Student: The target is a DUF3107 domain-containing protein from Actinomycetota, and the binder is a minibinder of 91 residues. Every structure and outcome we discuss is a model's prediction; no experiment has tested any of them.
Target sequence: MRSLVVHFTGGTEVTIDIDAEPEQVFADLAEPGAWLVVADSEGELHYLAKNQITYLTFGNKKGIGFA
Starting binder sequence: SKKDRALFLAGLAATRLYRVLRRKYGEETAQEAAEDFLDSIAEIFEGEEEEEEEEGEYLYSLFANMPPEVFERNADRIAEELVEIWLRRRQ

Predicted structure:
């Protein structure tokens, strides 16, 4: 599990704890469609407008003992 | 732009809609509902014609001019309205 920070135009940010690898997130971002769908570590889906994303940042992996 | 902001806010609204429906109806149903909602928003803001349906006019007015701060203050009420729209569509 690590944090993903999605940066949007205008400076707004969304922080999501994810279990997916960064490679999977980038693969999803490259797929056709207007929306990036990200599952968080609790199973909730987040719907993010692809054309509003400026860049992604990924945190370091977190150990299970900190959950 | 107005369209870009509306799409961003629609994504946040869809996230809330998914969360509410997942608890009541399960993951598959919640995902379908969120995706149907986003398709509706994309159609409303990608089309060149004015919306003539009552639901379409409501969704346009809700997202076209809403600042993100106003959305955050009203997020629970907005999610409730989206659930009601979804329930009517199931009828």
């Amino acid at each position: 599990m690590r944090s993903l920070v999605v940066h949007f135009t205008g400076g707004t940010e969304v922080t999501i704890d994810i279990d997916a690898e960064p490679e999977q997130v980038f693969a999803d971002l490259a797929e056709p469609g207007a929306w990036l769908v990200v599952a968080d570590s609790e199973g909730e889906l987040h719907y993010l407008a692809k054309n509003q994303i400026t860049y992604l940042t990924f945190g370091n992996k977190k150990g299970i003992g900190f959950a | 732009s107005k369209k870009d902001r509306a799409l961003f806010l629609a994504g946040l609204a869809a996230t809330r809609l998914y969360r509410v429906l997942r608890r009541k109806y399960g993951e598959e149903t919640a995902q379908e509902a969120a995706e149907d909602f986003l398709d509706s928003i994309a159609e409303i803001f990608e089309g060149e014609e004015e919306e003539e349906e009552e639901e379409g006019e409501y969704l346009y007015s809700l997202f076209a001019n809403m600042p993100p701060e106003v959305f955050e203050r009203n997020a629970d009420r907005i999610a409730e309205e989206l659930v009601e729209i979804w329930l009517r569509r199931r009828q």
The starting binder is our first parent. Round one makes a single edit in helix 2 of the binder, Gln31Met. Will it let the binder engage the target more strongly?

Tutor: No, less strongly, by the model's reckoning, so the parent stays. In the parent, the binder's Gln31 packs against the target's Leu45, on a strand. With Met31 the model no longer settles on a confident placement, so no new contact can be read. Met is about as long as Gln but lacks its polar amide, which may matter here.

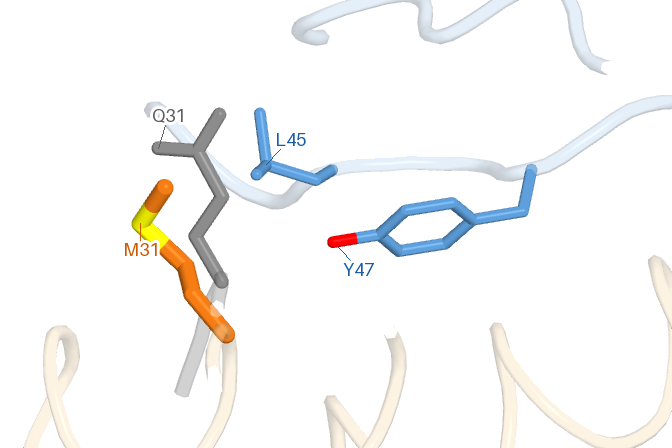
Gln31Met on the binder, near the target's Leu45 and Tyr47, with the old side chain in gray, the new one in orange and the target's residues in blue. Dashes in these pictures mark polar contacts in a single prediction; the text follows the consensus of the predictions, so the two can differ.

Student: Round two combines four edits: Leu12Gln and Tyr18Gln in helix 1, Gln31Arg and Glu35Arg in helix 2. Do they strengthen or weaken the complex with the target?

Tutor: They weaken it, according to the prediction, and the parent is kept. Tyr18 had lain across the target's Glu44, Leu45 and Tyr47, and Gln31 against Leu45, while Leu12 and Glu35 only grazed Tyr47. None of the replacements has a trustworthy position. Swapping aromatic Tyr18 for Gln probably gives up broad contact, but four edits came together and none can be blamed alone.

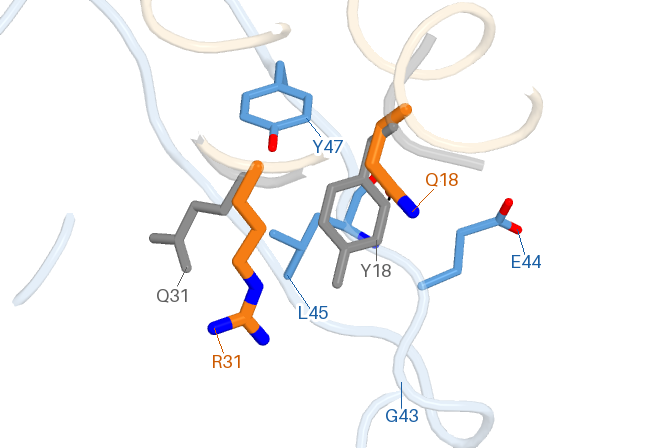
Tyr18Gln and Gln31Arg on the binder, near the target's Gly43, Glu44, Leu45 and Tyr47.

Student: Round three has Asp4Phe, Leu7Val and Arg19Ser in helix 1, plus Ala34Gln in helix 2. Which direction does the affinity for the target move?

Tutor: Downward, and by a lot, in the model. The parent is unchanged. Its Leu7 packs on the target's Trp35, Arg19 on Glu44 and Ala34 on Tyr47, with Asp4 just brushing Asn51 and Gln52. The variant gets no dependable pose. One likely cost is charge: Ser19 can't offer Glu44 the positive group that Arg19 has. The other three edits may matter as much.

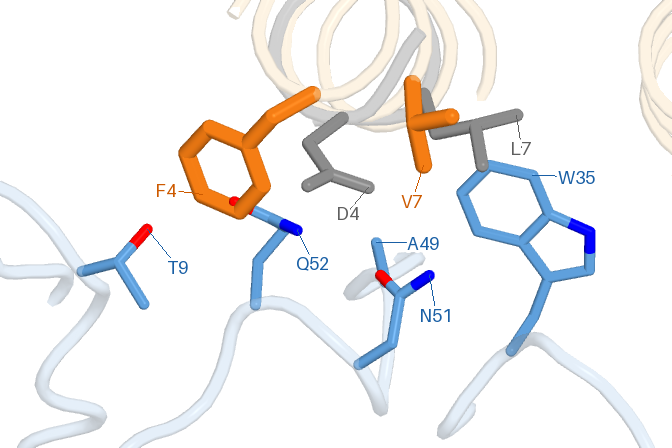
Asp4Phe and Leu7Val, with the variant laid onto the earlier design's pose, near the target's Thr9, Trp35, Ala49, Asn51 and Gln52.

Student: Round four returns to the start of helix 1 with Asp4Tyr and Leu7Trp. How would binding to the target shift if the binder took them on?

Tutor: It would likely weaken, and heavily, so the parent stands. Leu7's packing on the target's Trp35 and Asp4's light touch on Asn51 and Gln52 are both replaced by side chains the model can't place with confidence. Both newcomers are much bulkier, so crowding is a fair guess, though the pair can't be separated.

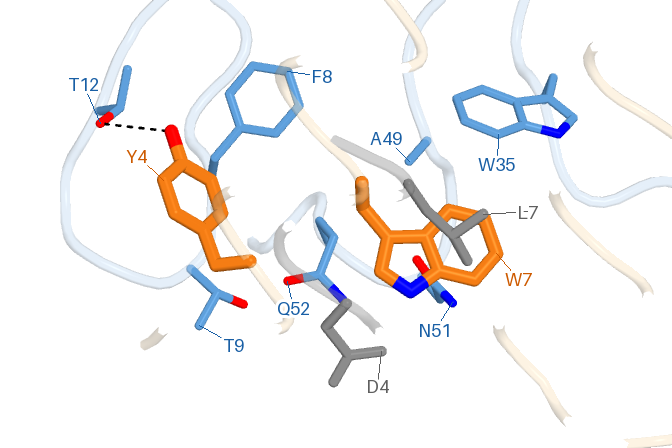
Asp4Tyr and Leu7Trp on the binder, near the target's Phe8, Thr9, Thr12, Trp35, Ala49, Asn51 and Gln52.

Student: Round five: Phe8Leu in helix 1, Ala34Val in helix 2, Leu62Phe in helix 3 and Glu81Arg in helix 4. Keep or toss, binding-wise?

Tutor: Toss; binding is predicted to worsen greatly. The parent's Phe8 packs on the target's own Phe8 and on Thr12, and its Ala34 on Tyr47. Leu62 and Glu81 have no steady contact with the target. The new pose is too uncertain to read. Extra bulk at position 34 might be part of the trouble, but this mixture can't show it.

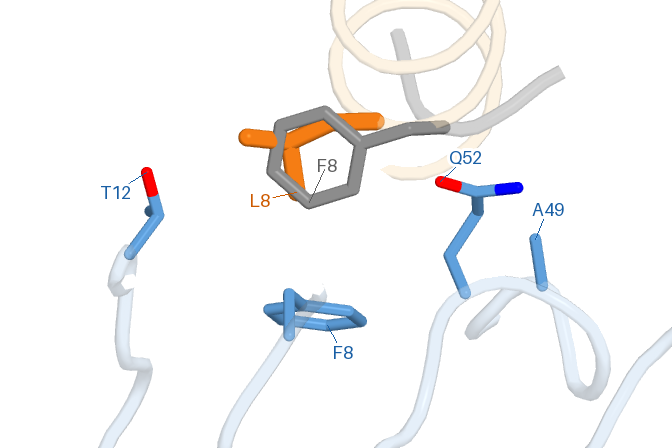
Phe8Leu on the binder, near the target's Phe8, Thr12, Ala49 and Gln52.

Student: Round six isolates position 34 with Ala34Leu. If we introduced it, should we expect the binder to improve?

Tutor: No, expect a steep decline, on the model's evidence. The parent remains. Ala34 packs on the target's Tyr47, and with Leu34 the confident pose disappears. As this is the only edit, the loss belongs to it. Leu is also greasy but larger, so the likely problem is size.

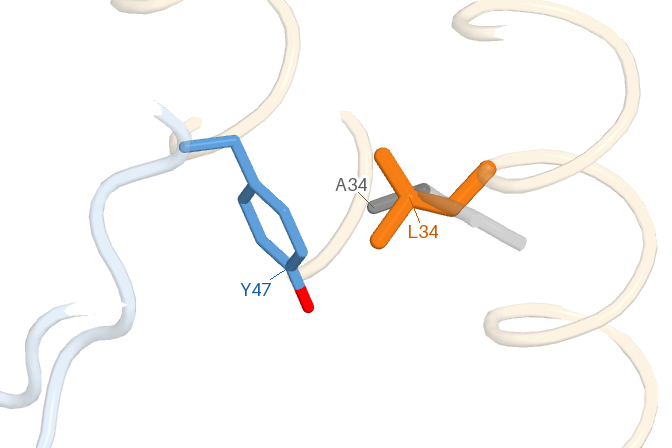
Ala34Leu on the binder, near the target's Tyr47.

Student: Round seven pairs Leu7Ile with Thr15Tyr, both in helix 1. Will they let the binder engage the target more strongly?

Tutor: No, far less strongly, as modelled, and the parent is retained. Thr15 does two jobs: it packs on the target's His46, and its side chain hydrogen-bonds to the backbone of Tyr47. Leu7 covers Trp35. Neither replacement can be placed reliably. Tyr15 is much larger than Thr and may not fit the same spot, though Ile7 could share the blame.

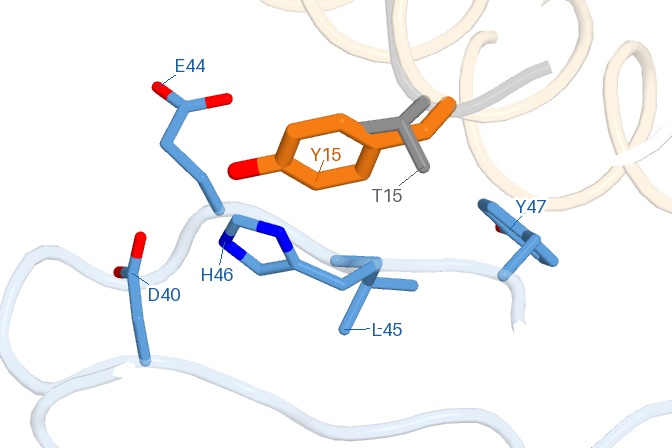
Thr15Tyr, with the variant laid onto the earlier design's pose, near the target's Asp40, Glu44, Leu45, His46 and Tyr47.

Student: Round eight tests position 7 alone, with Leu7Met. Does it strengthen or weaken the complex with the target?

Tutor: It strengthens it, the model predicts, so the version with Met7 becomes the parent. Met7 packs on the target's Trp35 just as Leu7 did, so the contact list hardly explains the gain. Met's long, flexible side chain may simply settle better against that broad aromatic ring.

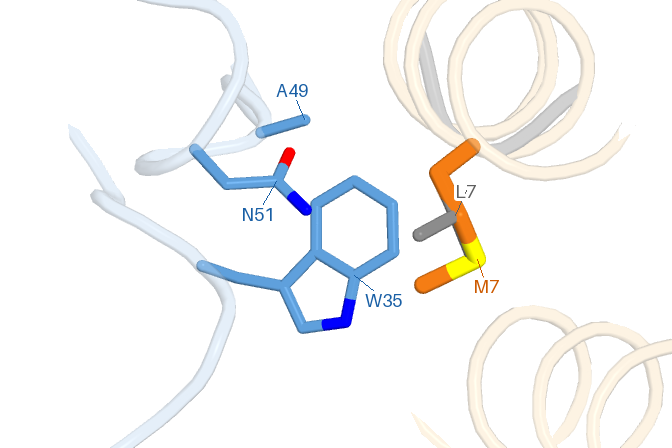
Leu7Met on the binder, near the target's Trp35, Ala49 and Asn51.

Student: Round nine, on the Met7 parent, has Ala14Arg in helix 1 and Gln31Met in helix 2. Which direction does the affinity for the target move?

Tutor: Sharply downward, by prediction, and the Met7 parent carries on. Ala14 packs on the target's Tyr47 and Gln31 on Leu45; after the edits, neither position has a confident pose. Gln31Met already looked unfavorable alone in round one. Arg14 is long and charged where a small side chain sat, which may add to the damage.

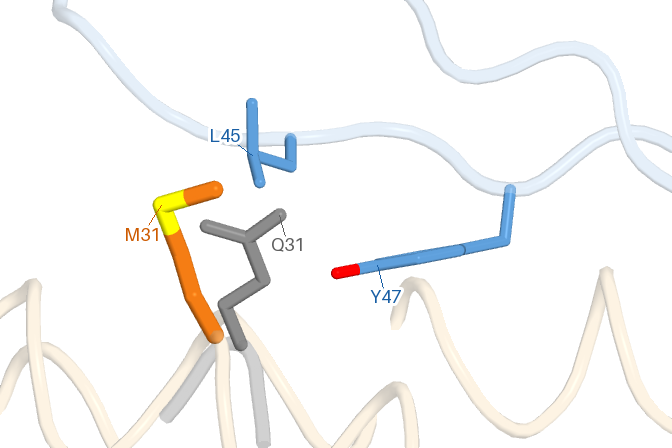
Gln31Met, with the variant laid onto the earlier design's pose, near the target's Leu45 and Tyr47.

Student: Round ten puts an aromatic at that helix 1 position: Ala14Phe, by itself. How would binding to the target shift?

Tutor: It would probably weaken by a large margin, so the parent doesn't change. Ala14 rests on the target's Tyr47, and Phe14 leaves the model without a firm placement. An aromatic partner for Tyr47 might sound attractive, but Phe is far bigger than Ala, and there is probably no room for it.

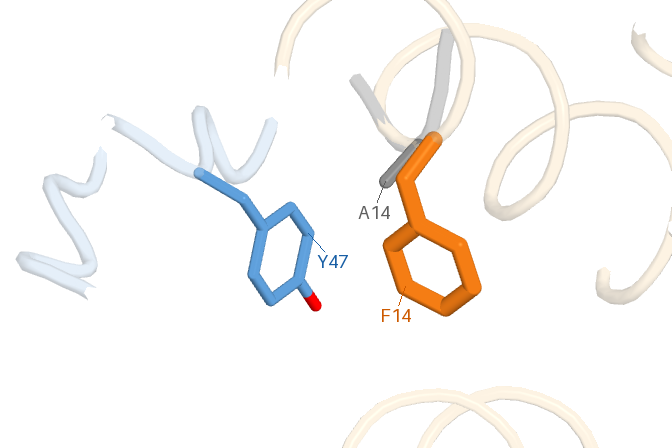
Ala14Phe on the binder, near the target's Tyr47.

Student: Round eleven joins Asp4Arg and Leu12Val, both in helix 1. Keep or toss, binding-wise?

Tutor: Toss; the model expects binding to become much worse. In the current parent, Asp4 packs on the target's Gln52, while Leu12 only skims Val14 and Tyr47. The variant's contacts can't be trusted. Asp4Arg reverses the charge and adds length, a plausible source of trouble, but the two edits were not tested apart.

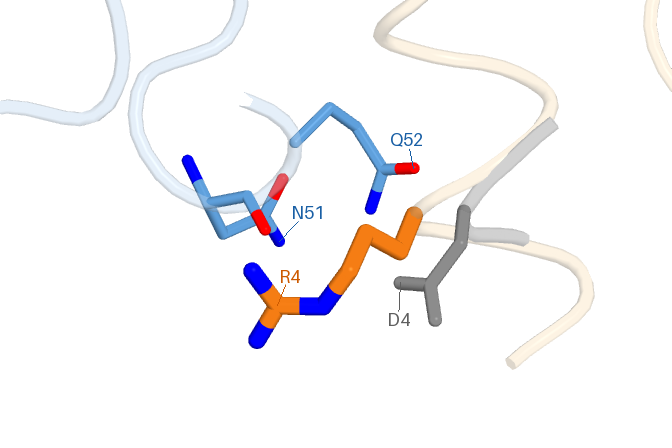
Asp4Arg, with the variant laid onto the earlier design's pose, near the target's Asn51 and Gln52.

Student: Round twelve combines Phe8Leu and Thr15Asn, again in helix 1. Should we expect the binder to improve?

Tutor: No, expect a severe decline in predicted binding; the parent holds its place. The binder's Phe8 packs on the target's Phe8, and Thr15 keeps its packing on His46 and its hydrogen bond to the backbone of Tyr47. Both positions lose a confident pose. Asn is polar too, but it lacks Thr's methyl group, so it may not replace both roles. Which edit does the harm is open.

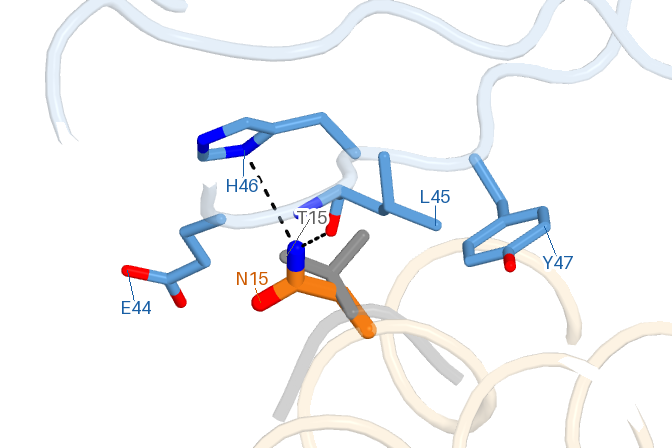
Thr15Asn on the binder, near the target's Glu44, Leu45, His46 and Tyr47.

Student: Round thirteen makes Tyr18Phe in helix 1 and Leu38Tyr in helix 2. Will they let the binder engage the target more strongly?

Tutor: No, much less strongly, the calculation suggests, and the parent survives. Tyr18 spans the target's Glu44, Leu45 and Tyr47, and Leu38 packs on Trp35 and Tyr47. No reliable pose replaces them. Tyr18Phe removes only a hydroxyl, whereas Leu38Tyr adds a bulky ring, so the second looks the likelier culprit. That remains a guess.

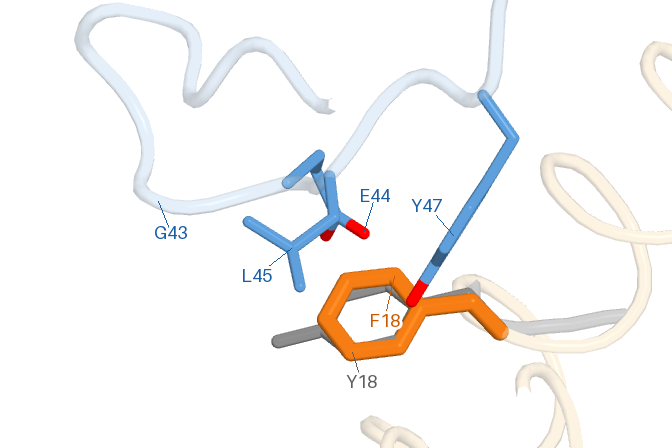
Tyr18Phe, with the variant laid onto the earlier design's pose, near the target's Gly43, Glu44, Leu45 and Tyr47.

Student: Round fourteen has Ala14Gly and Arg22Ala in helix 1, Gln31Lys and Leu38Met in helix 2. Do they strengthen or weaken the complex with the target?

Tutor: They weaken it badly, in the model's view, so the parent is kept. Here the new contacts can be read. Lys31 still packs on the target's Leu45, and Met38 still covers Trp35 and Tyr47, adding a backbone hydrogen bond to Trp35. Arg19 even gains a salt bridge with Glu44. But Gly14 scarcely meets Tyr47, Tyr18 lets go of Tyr47, and Ala22 touches nothing steadily. Arg22 had made a salt bridge with Glu44, a hydrogen bond to the backbone of Glu42, and packing on Gly43 and Glu44. Losing that charged side chain is probably costly, though four edits share the result.

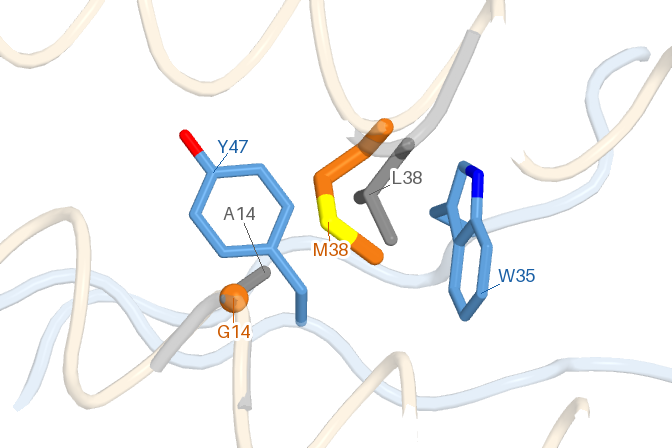
Ala14Gly and Leu38Met on the binder, near the target's Trp35 and Tyr47.

Student: Round fifteen is Gln31Trp alone, in helix 2. Which direction does the affinity for the target move?

Tutor: Strongly downward, in prediction, and the parent is untouched. Gln31 packs properly on the target's Leu45; Trp31 makes only slight contact with Leu45 and Tyr47. The larger side chain gains less, perhaps because it is too big to settle there.

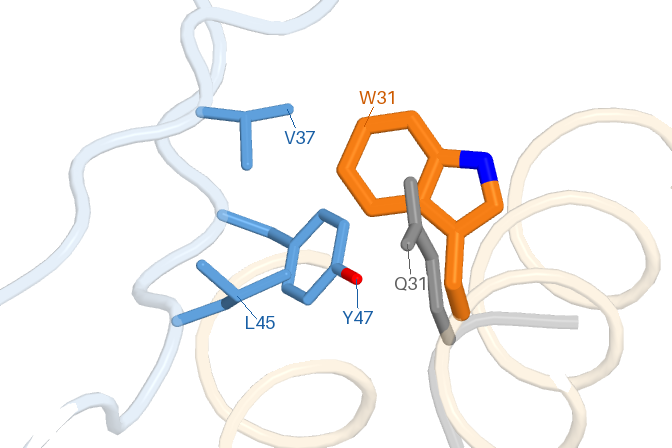
Gln31Trp on the binder, near the target's Val37, Leu45 and Tyr47.

Student: Round sixteen moves to the far end of helix 2, with Phe45Tyr. How would binding to the target shift if the binder took it on?

Tutor: It would probably strengthen, so this version, with Met7 and Tyr45, is the new parent. Phe45 had no steady contact, but Tyr45 hydrogen-bonds to the target's Asn51. The edit adds just a hydroxyl, which likely gives polar Asn51 a partner. Elsewhere, Leu38 gains a backbone hydrogen bond to Trp35 and Ala42 packs on Trp35, while Arg19 loses its packing on Glu44 and Arg22 its hydrogen bond to the backbone of Glu42.

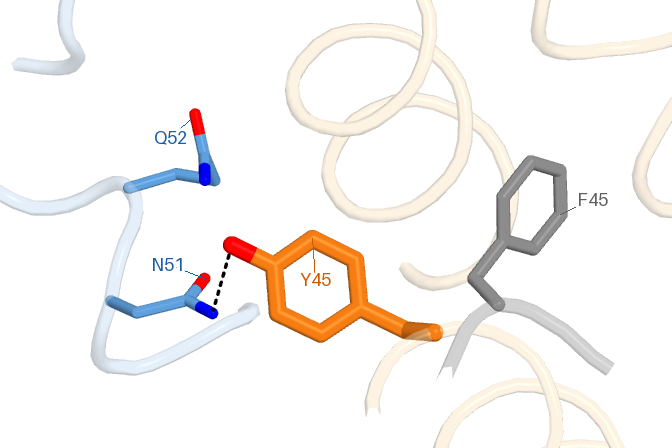
Phe45Tyr, with the old binder laid onto the new pose, near the target's Asn51 and Gln52.

Student: Round seventeen pairs Phe8Leu with Leu12Phe, one helical turn apart in helix 1. Keep or toss, binding-wise?

Tutor: Keep; binding is predicted to improve, and the pair joins the parent. Leu8 packs on the target's Phe8 and also reaches Gln52. Phe12 packs on Phe8, Thr12 and Val14, where Leu12 barely met Val14 and Tyr47. A larger aromatic at 12 probably covers more of this greasy strand surface. Phe8Leu sat in two losing mixtures earlier, so its own effect is unresolved; only the pair earns the credit.

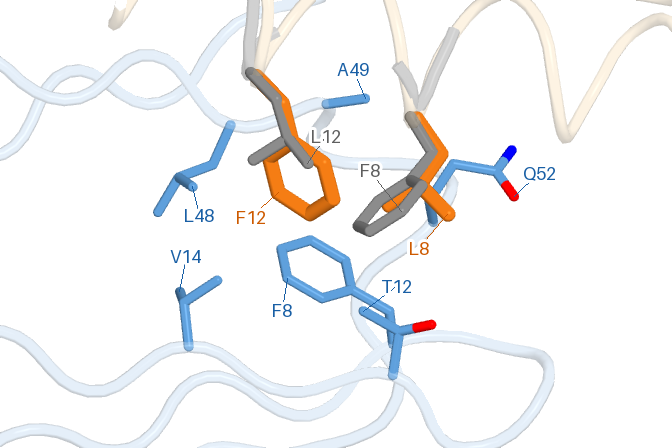
Phe8Leu and Leu12Phe on the binder, near the target's Phe8, Thr12, Val14, Leu48, Ala49 and Gln52.

Student: Round eighteen makes four edits: Arg5Thr in helix 1, Glu46Asn in helix 2, Glu49Pro in the loop after it, and Ser61Asn in helix 3. Should we expect the binder to improve?

Tutor: Yes, improvement is expected from the model, and all four go into the parent. None of these positions has a steady contact with the target, before or after. The contacts therefore don't explain the gain, and no single edit can claim it.

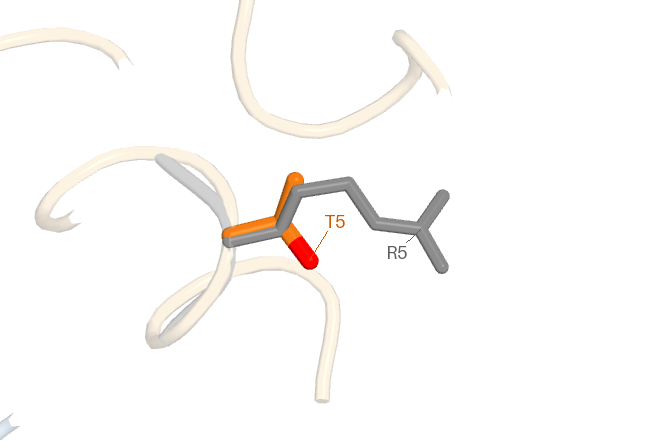
Arg5Thr on the binder, with no target residue close enough to be drawn.

Student: Round nineteen has Ala14Ile, Thr15Ile and Arg19His in helix 1, with Leu38Val in helix 2. Will they let the binder engage the target more strongly?

Tutor: No, far less strongly, the prediction says, so the parent from round eighteen stays. Ala14 packs on the target's Tyr47, Thr15 on His46 with its hydrogen bond to the backbone of Tyr47, and Leu38 on Trp35 and Tyr47; Arg19 only grazes Glu44. All four lose a confident pose. Ile15 cannot make Thr15's side-chain hydrogen bond, one probable loss among several.

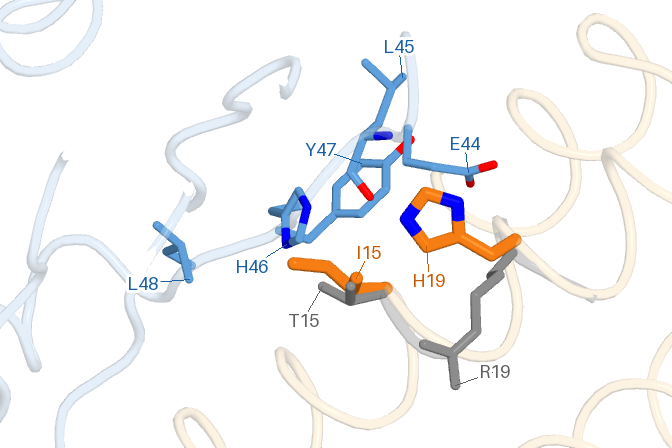
Thr15Ile and Arg19His, with the variant laid onto the earlier design's pose, near the target's Glu44, Leu45, His46, Tyr47 and Leu48.

Student: So which design is the overall best?

Tutor: The parent from round eighteen, predicted to bind far better than the starting binder. It carries Arg5Thr, Leu7Met, Phe8Leu, Leu12Phe, Phe45Tyr, Glu46Asn, Glu49Pro and Ser61Asn.
Final binder sequence: SKKDTAMLLAGFAATRLYRVLRRKYGEETAQEAAEDFLDSIAEIYNGEPEEEEEEGEYLYNLFANMPPEVFERNADRIAEELVEIWLRRRQ

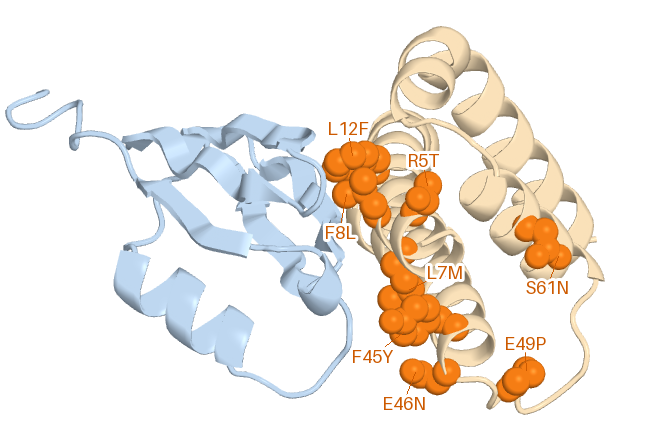
The whole final complex, with the target in pale blue, the binder in pale orange and the side chains that differ from the start as orange spheres.

Student: What does this target want from a binder?

Tutor: The predictions favor two binder helices laid over its strands, each position with its own demand. Against the target's Tyr47, keep 14 and 34 small: Ala14Phe and Ala34Leu each fail badly alone. Against Trp35, position 7 favors flexible Met; Val, Trp and Ile all appeared in losing mixtures. Leu38 also serves Trp35 and Tyr47, and no mixture replacing it did well.

Near the target's Phe8, Thr12 and Val14, Leu8 with Phe12 is favored as a pair. At the polar end, Tyr45 suits Asn51, and Asp4 hydrogen-bonds to Gln52 in the final model; aromatic or Arg replacements at 4 came only in losing combinations.

Keep Gln31 beside Leu45, since Met and Trp each lose alone. Thr15, Tyr18 and Arg22 look worth keeping for their contacts with the stretch from Glu42 to Tyr47, Arg22 especially for its charge match with Glu44, but their replacements were never tested singly. Above all, avoid adding bulk where the binder's helices sit close to Tyr47. And remember that edits away from the interface can also shift the prediction, for reasons the contacts don't reveal.